Design review of a minibinder against a Brevundimonas histidine kinase

The target is a histidine kinase from Brevundimonas, possibly a single domain of it: MAGSDLTRLVEAIADLRPPATDGEAIADLRRTLTALPQAQKATVRAVLGRVEGAASGPLHVHGGLSALLAADRYGLGFERLARAEDGLKQAAGGARVLMDLAGVTAWWGRLLATPDVRVIGALPDDAARLPQALMIGRTRPEPTGDDRTFWVTDSPMPEPRLVEVLGLNGLAAAPLIATGGLKLMMIAGYVQADDGRLDGLPGTLTGVIGAAPTF

The starting binder: MSRFDDDFDRRFEAPAAELGTAYPEEGLEEAVEFLIALLKRSNSPRFRRLGDIAERFREAYFGRRRR

Folding the sequences together gives this model.
Amino acid sequence: MAGSDLTRLVEAIADLRPPATDGEAIADLRRTLTALPQAQKATVRAVLGRVEGAASGPLHVHGGLSALLAADRYGLGFERLARAEDGLKQAAGGARVLMDLAGVTAWWGRLLATPDVRVIGALPDDAARLPQALMIGRTRPEPTGDDRTFWVTDSPMPEPRLVEVLGLNGLAAAPLIATGGLKLMMIAGYVQADDGRLDGLPGTLTGVIGAAPTF
Amino acid sequence: MSRFDDDFDRRFEAPAAELGTAYPEEGLEEAVEFLIALLKRSNSPRFRRLGDIAERFREAYFGRRRR
């Protein structure tokens, strides 16, 4: 298949240094896919999702948007869960769980108290769209150079003011959702839980709950 | 041992069959070959393992179709 767009693209990057870490490899894949037409990119992403599924064990899903996003990205072999707390339990047991952000509960706030379970992915994960579902699990990915970090606060401060305050601390952020007195903010970049830029931010119940690469 | 065979079918053959009904065959084959090449050029052990899995996925999908 010499001469295909995908084969030519791989050949064009063959002189570049091979990636040595997971983060570099994800960045390498991201750069390669960015140059593709949307239909080819979608096909490659669909194959990759199924390959990752074969490697990673069972995917569980909570919520209708997550079921649609999972079917598109990972295939139809996922297990559906009726309740968000079932998803948290499955993730604590080692499963990957894709869960809707929207709902009656702020399940993602529970991650502040369960340090072994983190956000490890988000869908949609392209740079143009905000996530509508988060993947949680026990595995923690490395930084990829183009990541988004998820931060929770119980501050009553309006979201535009939270964005402004985060910006003054050097953190570019967007609000994702507010539920039950908790707010979830998406911060550009890979921000560790003990990052000094998080010091003094509004709220008494706050923290990083994980990060996800763009793709 | 049939449980191990069932796990392999679920992990590789069923997802491969699903993709074959959802995507054009020529584009799918190109995507699989692309991923094998890209994953296996990596020095990351995890990505090399994903490349090995992609090769198993290729055999589960295209080996069955070529017979």
């Amino acid at each position: 298949m010499a001469g295909s767009d995908l084969t030519r693209l791989v050949e064009a990057i063959a002189d570049l240094r091979p990636p040595a870490t997971d983060g570099e490899a994800i960045a390498d894949l991201r750069r390669t896919l960015t140059a593709l037409p949307q239909a080819q990119k979608a096909t490659v992403r669909a194959v990759l999702g199924r390959v990752e599924g074969a490697a990673s064990g069972p995917l569980h899903v909570h919520g209708g948007l997550s079921a649609l996003l999972a079917a598109d990205r990972y295939g139809l072999g996922f297990e559906r869960l009726a309740r968000a707390e079932d998803g948290l339990k499955q993730a604590a047991g080692g499963a990957r769980v894709l869960m809707d952000l929207a709902g009656v509960t702020a399940w993602w706030g529970r991650l502040l108290a369960t340090p072994d379970v983190r956000v490890i992915g988000a869908l949609p994960d392209d740079a143009a769209r905000l996530p509508q579902a988060l993947m949680i699990g026990r595995t923690r990915p490395e930084p990829t150079g183009d990541d988004r970090t998820f931060w929770v606060t119980d501050s009553p401060m309006p979201e535009p003011r939270l964005v402004e305050v985060l910006g003054l601390n050097g953190l570019a952020a967007a609000p994702l959702i507010a539920t039950g007195g908790l707010k979830l903010m998406m911060i550009a970049g890979y921000v560790q839980a003990d990052d000094g830029r998080l010091d003094g931010l509004p709220g008494t119940l706050t923290g990083v709950i994980g990060a996800a690469p763009t793709f | 041992m049939s449980r191990f065979d069932d796990d392999f079918d679920r992990r590789f053959e069923a997802p491969a069959a699903e993709l074959g009904t959802a995507y054009p065959e020529e584009g799918l084959e190109e995507a699989v070959e692309f991923l094998i090449a890209l994953l296996k050029r990596s020095n990351s052990p995890r990505f090399r393992r994903l490349g090995d899995i992609a090769e198993r996925f290729r055999e589960a999908y295209f080996g069955r179709r070529r017979r």

All structures, and the effect of every swap on binding, are computed predictions rather than measurements.

If the starting binder takes F34->H and S42->E, it is predicted to bind far less strongly. Binder F34, on helix 2, lies against target L6, V10, T32 and V44, while the loop residue S42 only grazes target P19 and A25. The variant cannot be placed reliably. A polar histidine plausibly suits that greasy patch poorly, though the new glutamate may share the blame. The starting binder remains the parent.

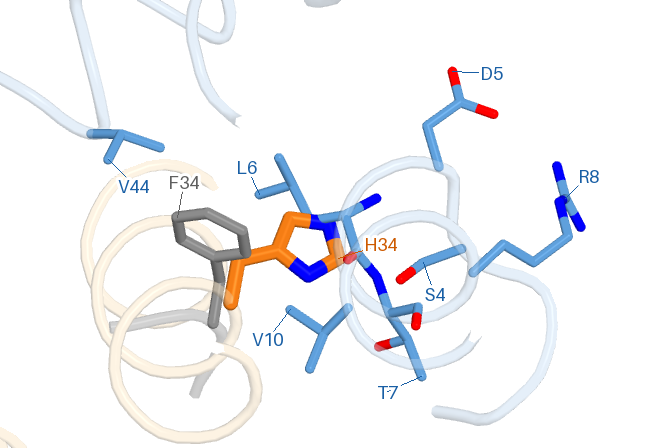
F34->H laid onto the parent's pose near target L6, V10 and V44, with the old side chain gray, the new one orange and target residues blue. These views use one predicted model apiece and draw its polar contacts as dashes; the discussion ignores those that don't recur across predictions.

One would expect the E18->K, F57->Y design to bind much more weakly than the parent. Binder E18, on helix 1, rests on target G75 and L76 and hydrogen-bonds to the L76 backbone; binder F57, on helix 3, brushes target V47 and R50. No dependable complex emerges. Lysine may be unwelcome near the positive target R50, but its effect cannot be separated from the tyrosine's.

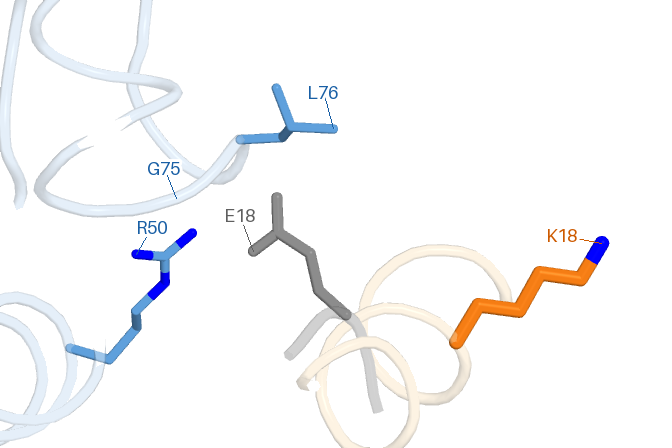
E18->K laid onto the parent's pose, with target R50, G75 and L76.

N43->R with L50->Y versus the parent: the predicted advantage goes to the variant. Binder loop position 43 keeps its hydrogen bond to target P19, a backbone-to-backbone link that needs no particular side chain. On helix 3, tyrosine retains leucine's contacts with target V51 and E52 and extends to A55, while binder F47 gains target D22. The ring's wider coverage is a plausible cause, although neither swap is tested alone. This design becomes the parent.

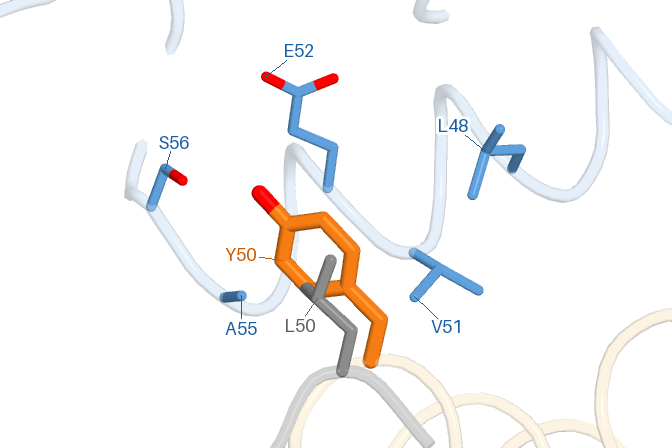
L50->Y, with target V51, E52 and A55.

For R49->E with Y50->A, the binding outlook is likely very negative. Binder R49 lies against target A55 and hydrogen-bonds to its backbone; glutamate cannot donate such a bond and makes no lasting contact. Alanine gives up the tyrosine's coverage of target V51, E52 and A55, only skimming V51. Together the swaps appear to loosen helix 3, and neither is kept.

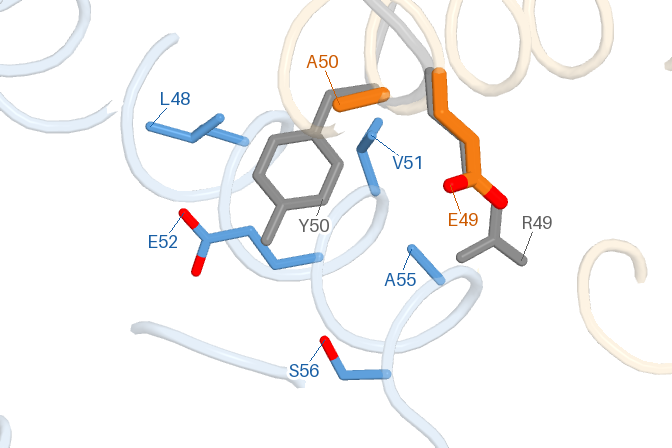
Y50->A and R49->E, with target V51, E52 and A55.

With R11->V and Y23->T, the modelled binder appears to bind far less tightly. Binder Y23, in the loop after helix 1, covers target T43 and A46, which the shorter threonine fails to hold. The binder shifts, and position 11 goes from grazing target A54 to grazing target A46. Binder F12 leaves target A54, and target R50 loses its packing with binder P15 and its salt bridge with binder E18, suggesting that helix 1 is unseated.

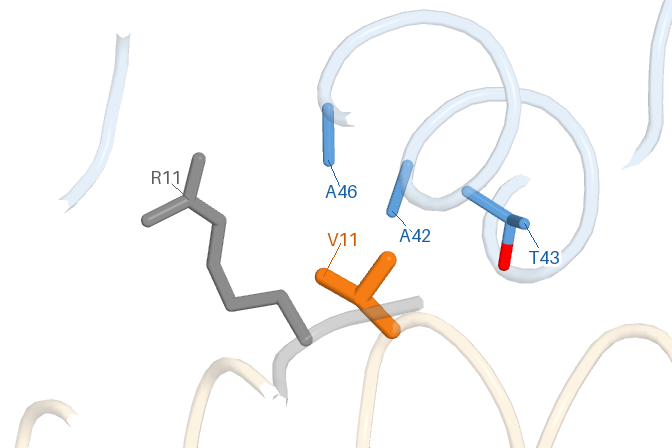
R11->V with the old binder laid onto the new pose, near target A42, T43 and A46.

When L28->A and R41->W enter the parent, predicted binding declines sharply. Binder R41, on helix 2, hydrogen-bonds to the backbone of target I13 and L16 and forms a salt bridge with target D28. Tryptophan lies along target L16 through P19 but replaces none of that polar chemistry. Binder position 28 makes only glancing contact before and after, yet binder L19 loses target A46 and R50, so the cost may come from both sites.

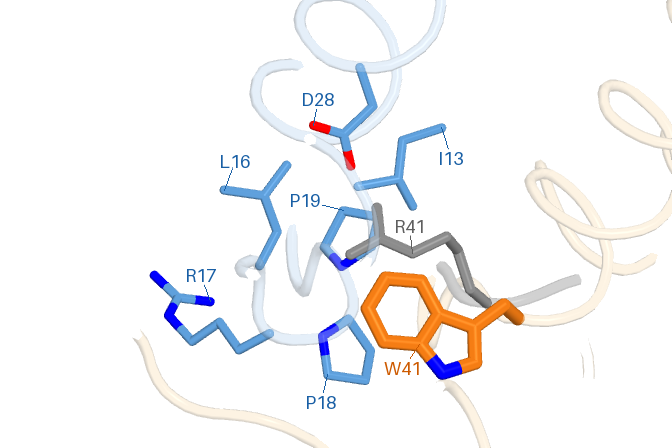
R41->W, with target I13, L16 through P19, and D28.

If the parent takes F8->H, L28->K and I53->L, it is predicted to bind less strongly. Histidine loses the contact that binder F8 makes with target A54. The lysine merely brushes target T43, and leucine preserves isoleucine's packing against target V51 and A55. Some contacts form elsewhere, but binder L19 loses target A46 and V47 and binder Y23 loses target T43, which suggests a weaker hold along helix 1.

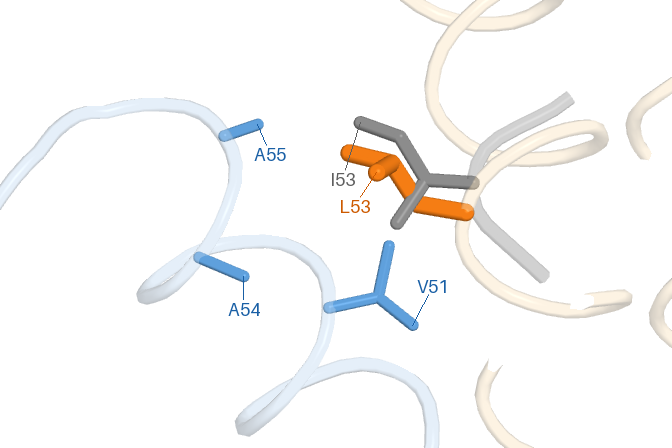
I53->L, with target V51, A54 and A55.

One would expect the L19->S, V32->N, R41->A design to bind much more weakly than the parent. Binder L19 sits on target A46, V47 and R50, and binder V32 also meets target V47. Both become polar, while alanine removes the side chain that pairs with target D28. The variant finds no convincing placement, plausibly because hydrophobic and polar anchors go at once.

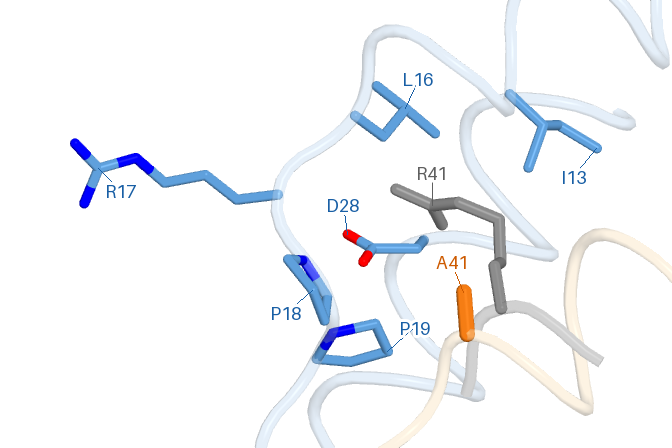
R41->A, with target I13, L16 and D28.

F8->Y with R41->G versus the parent: the predicted advantage stays with the parent. Tyrosine does not keep the contact with target A54, and glycine forfeits the bonds to target I13, L16 and D28. The nearby binder loop adjusts, with R43 trading its hydrogen bond to target P19 for one to the target P18 backbone and touching target A20. That may cushion the loss, which is milder than in the earlier designs lacking R41.

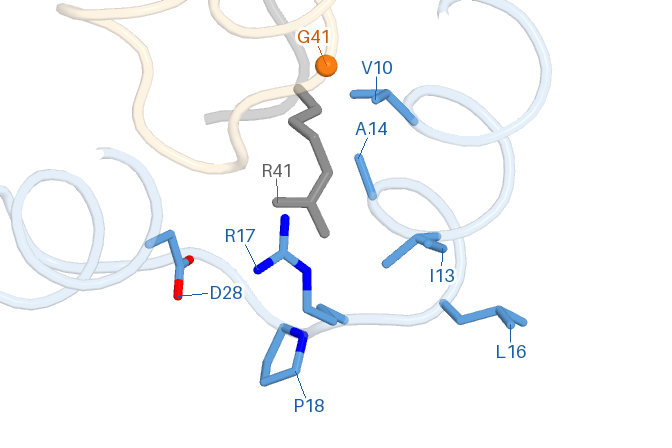
R41->G, with target I13, L16, P18 and D28.

For P15->I, R43->E and Y50->L, the binding outlook is likely very negative. Isoleucine meets target R50 as proline does, and glutamate keeps the backbone bond to target P19 while adding contact with target P18. Leucine gives up target A55, and binder E18 loses target G75. The result fits a preference for binder Y50, R43 or both, but these modest contact changes do not explain its size.

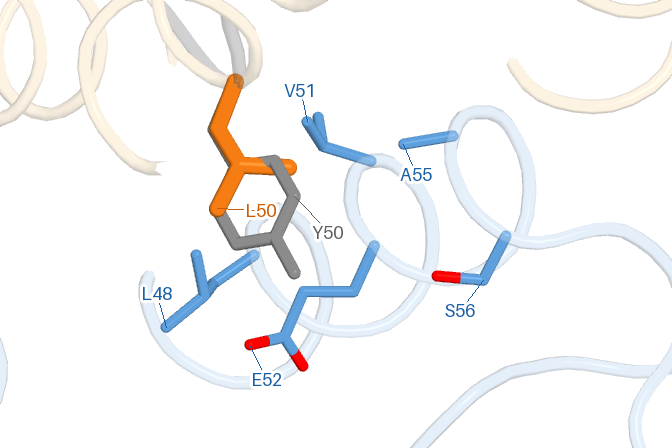
Y50->L, with target V51, E52 and A55.

With E30->R, V32->K and S42->N, the modelled binder appears to bind far less tightly. Binder E30 and S42 are peripheral, skimming target L6 and Q40 and target P19 and A25 respectively, whereas binder V32 presses against target V47. A charged lysine at that nonpolar contact is the natural suspect, but the variant has no trustworthy pose in which to check this.

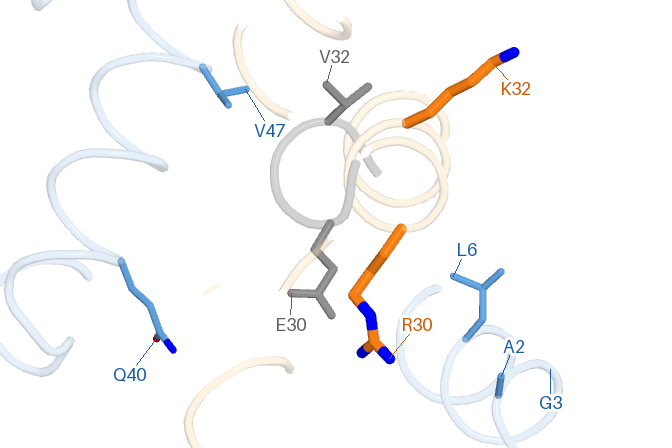
E30->R and V32->K, with target L6, Q40 and V47.

When E30->R, R41->V and R49->K enter the parent, predicted binding falls steeply. Binder position 30 stays marginal, valine loses the polar links to target I13, L16 and D28, and lysine fails to hold target A55. Binder F34 also slips off target V10 and V44. Since lysine keeps the charge, the contact at binder position 49 may depend on arginine's reach and hydrogen-bonding geometry.

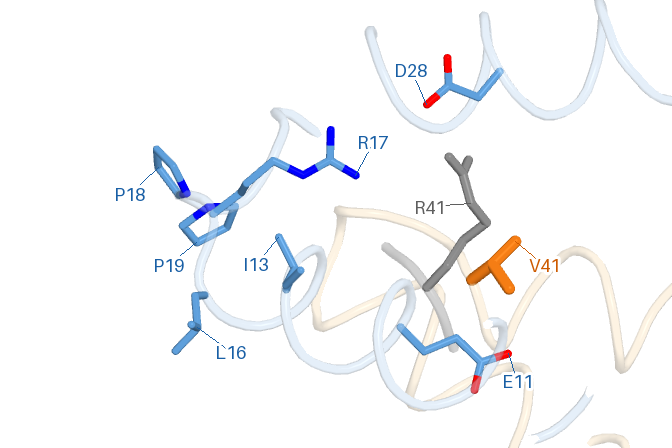
R41->V, with target I13, L16 and D28.

If the parent takes F34->G, R49->K and I53->L, it is predicted to bind far less strongly. Glycine vacates the patch of target L6, L9, V10, T32 and V44 and may also destabilize helix 2, where binder A31 loses target T43 and V44. Lysine again misses target A55, and leucine this time keeps target A55 but not V51. Each swap gives something up, so none can be singled out.

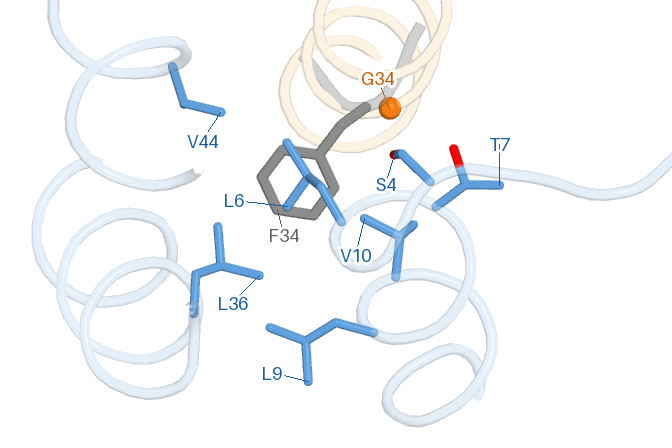
F34->G, with target L6, L9, V10 and V44.

One would expect the F8->Y, F12->L design to bind more weakly than the parent. On helix 1, binder F12 spans target R50, V51 and A54, whereas the smaller leucine reaches only A54. Tyrosine reduces binder F8's contact with target A54 to a light touch. Binder F57 gains target V47, apparently too little to offset the thinner packing.

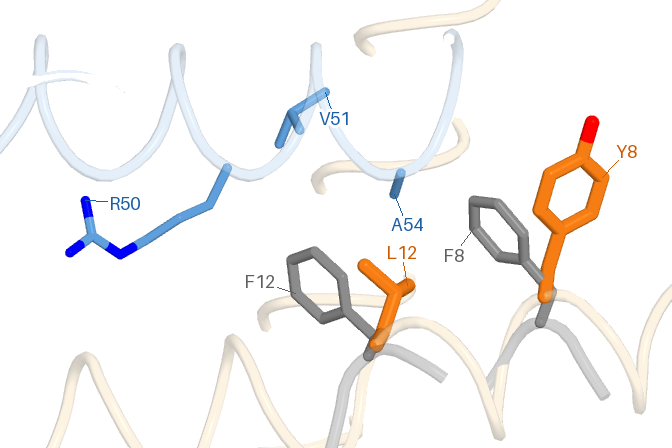
F12->L and F8->Y, with target R50, V51 and A54.

F12->L, Y23->P and L28->I versus the parent: a large predicted advantage to the parent. Leucine again reaches only target A54, and proline abandons target T43 and A46. Isoleucine settles more firmly on target T43, but binder L19 comes away from target A46, V47 and R50. As in the Y23->T design, losing the tyrosine accompanies wider losses along helix 1.

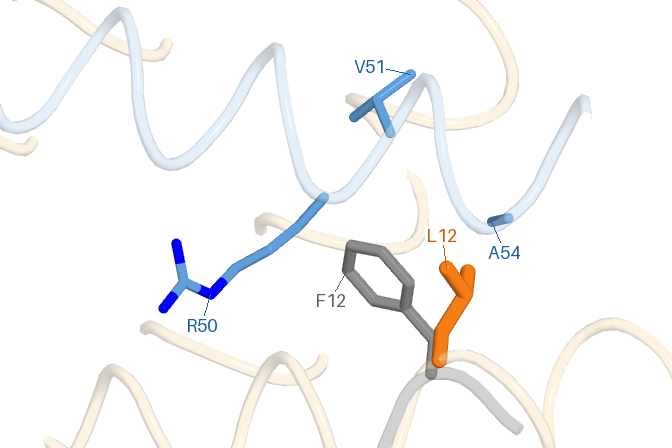
F12->L, with target R50, V51 and A54.

For E18->D, A22->R and F62->E, the binding outlook is likely positive. Aspartate keeps the salt bridge to target R50 and the packing on target L76, but drops target G75 and the backbone hydrogen bond. Binder position 22, previously out of contact, now puts a positive charge near target R50, normally a liability, and binder position 62 has no lasting contact either way. Binder L28 gains target T43 and binder R43 gains target A20, while binder V32 loses target V47. These contacts do not clearly explain the gain. All three swaps carry into the new parent.

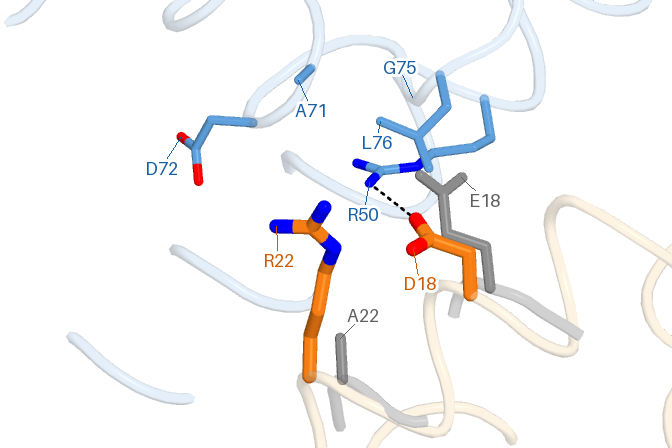
E18->D and A22->R, with target R50, G75 and L76.

With F12->L and Y23->P, the modelled binder appears to bind far less tightly than this new parent. Leucine weakens the contact with target A54, proline loses the tyrosine's hold on target A42, T43 and A46, and binder L19 leaves target A46. F12->L costs less in its earlier pairing with F8->Y, which points toward the proline, although the parents differ. Neither swap is kept.

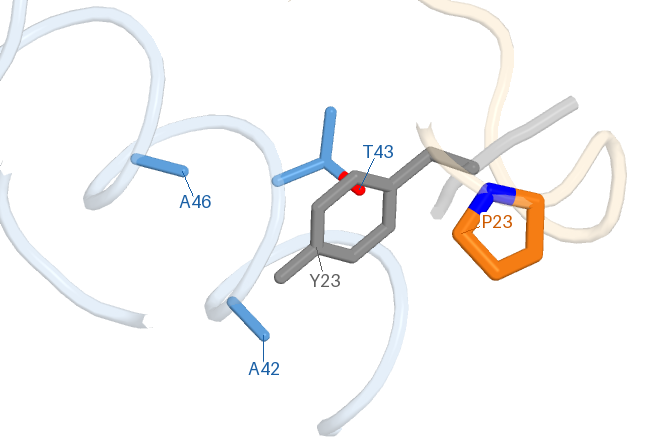
Y23->P, with target A42, T43 and A46.

The best design overall carries E18->D, A22->R, N43->R, L50->Y and F62->E. Its interface is modelled with confidence, and it is predicted to bind far better than the starting binder.

Its sequence: MSRFDDDFDRRFEAPAADLGTRYPEEGLEEAVEFLIALLKRSRSPRFRRYGDIAERFREAYEGRRRR

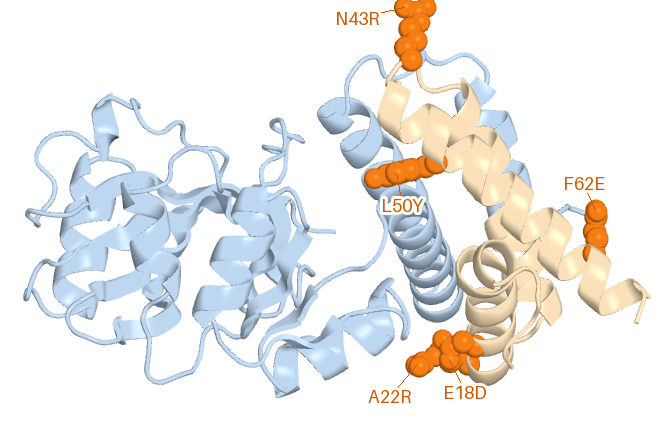
The whole final complex, with the target pale blue, the binder pale orange and the side chains that differ from the start as orange spheres.

The predictions favor a hydrophobic center on binder helix 2: an aromatic F34 against target L6, L9, V10, T32 and V44, accompanied by nonpolar A31, L35 and L38. Beside it they favor arginine at binder position 41, pairing with target D28 and bonding to the backbone of target I13 and L16. Binder R43 links to the target P19 backbone, and binder S44, R46 and F47 gather around target D22. Those last three, like A31, L35 and L38, are never swapped, so their roles rest on the modelled contacts alone.

Along the target helix from A42 to A55, the predictions favor large binder side chains: phenylalanine at 8 and 12, leucine at 19, tyrosine at 23 and 50, and arginine at 49, with an acid at 18 facing target R50. They disfavor designs that shrink the aromatic residues, put polar or charged side chains at binder positions 19, 32 or 34, reverse the charge at 18, or replace R41 or R49. Every design combines swaps, so these preferences are inferences, firmest where different replacements point the same way, as at binder positions 23, 34 and 41.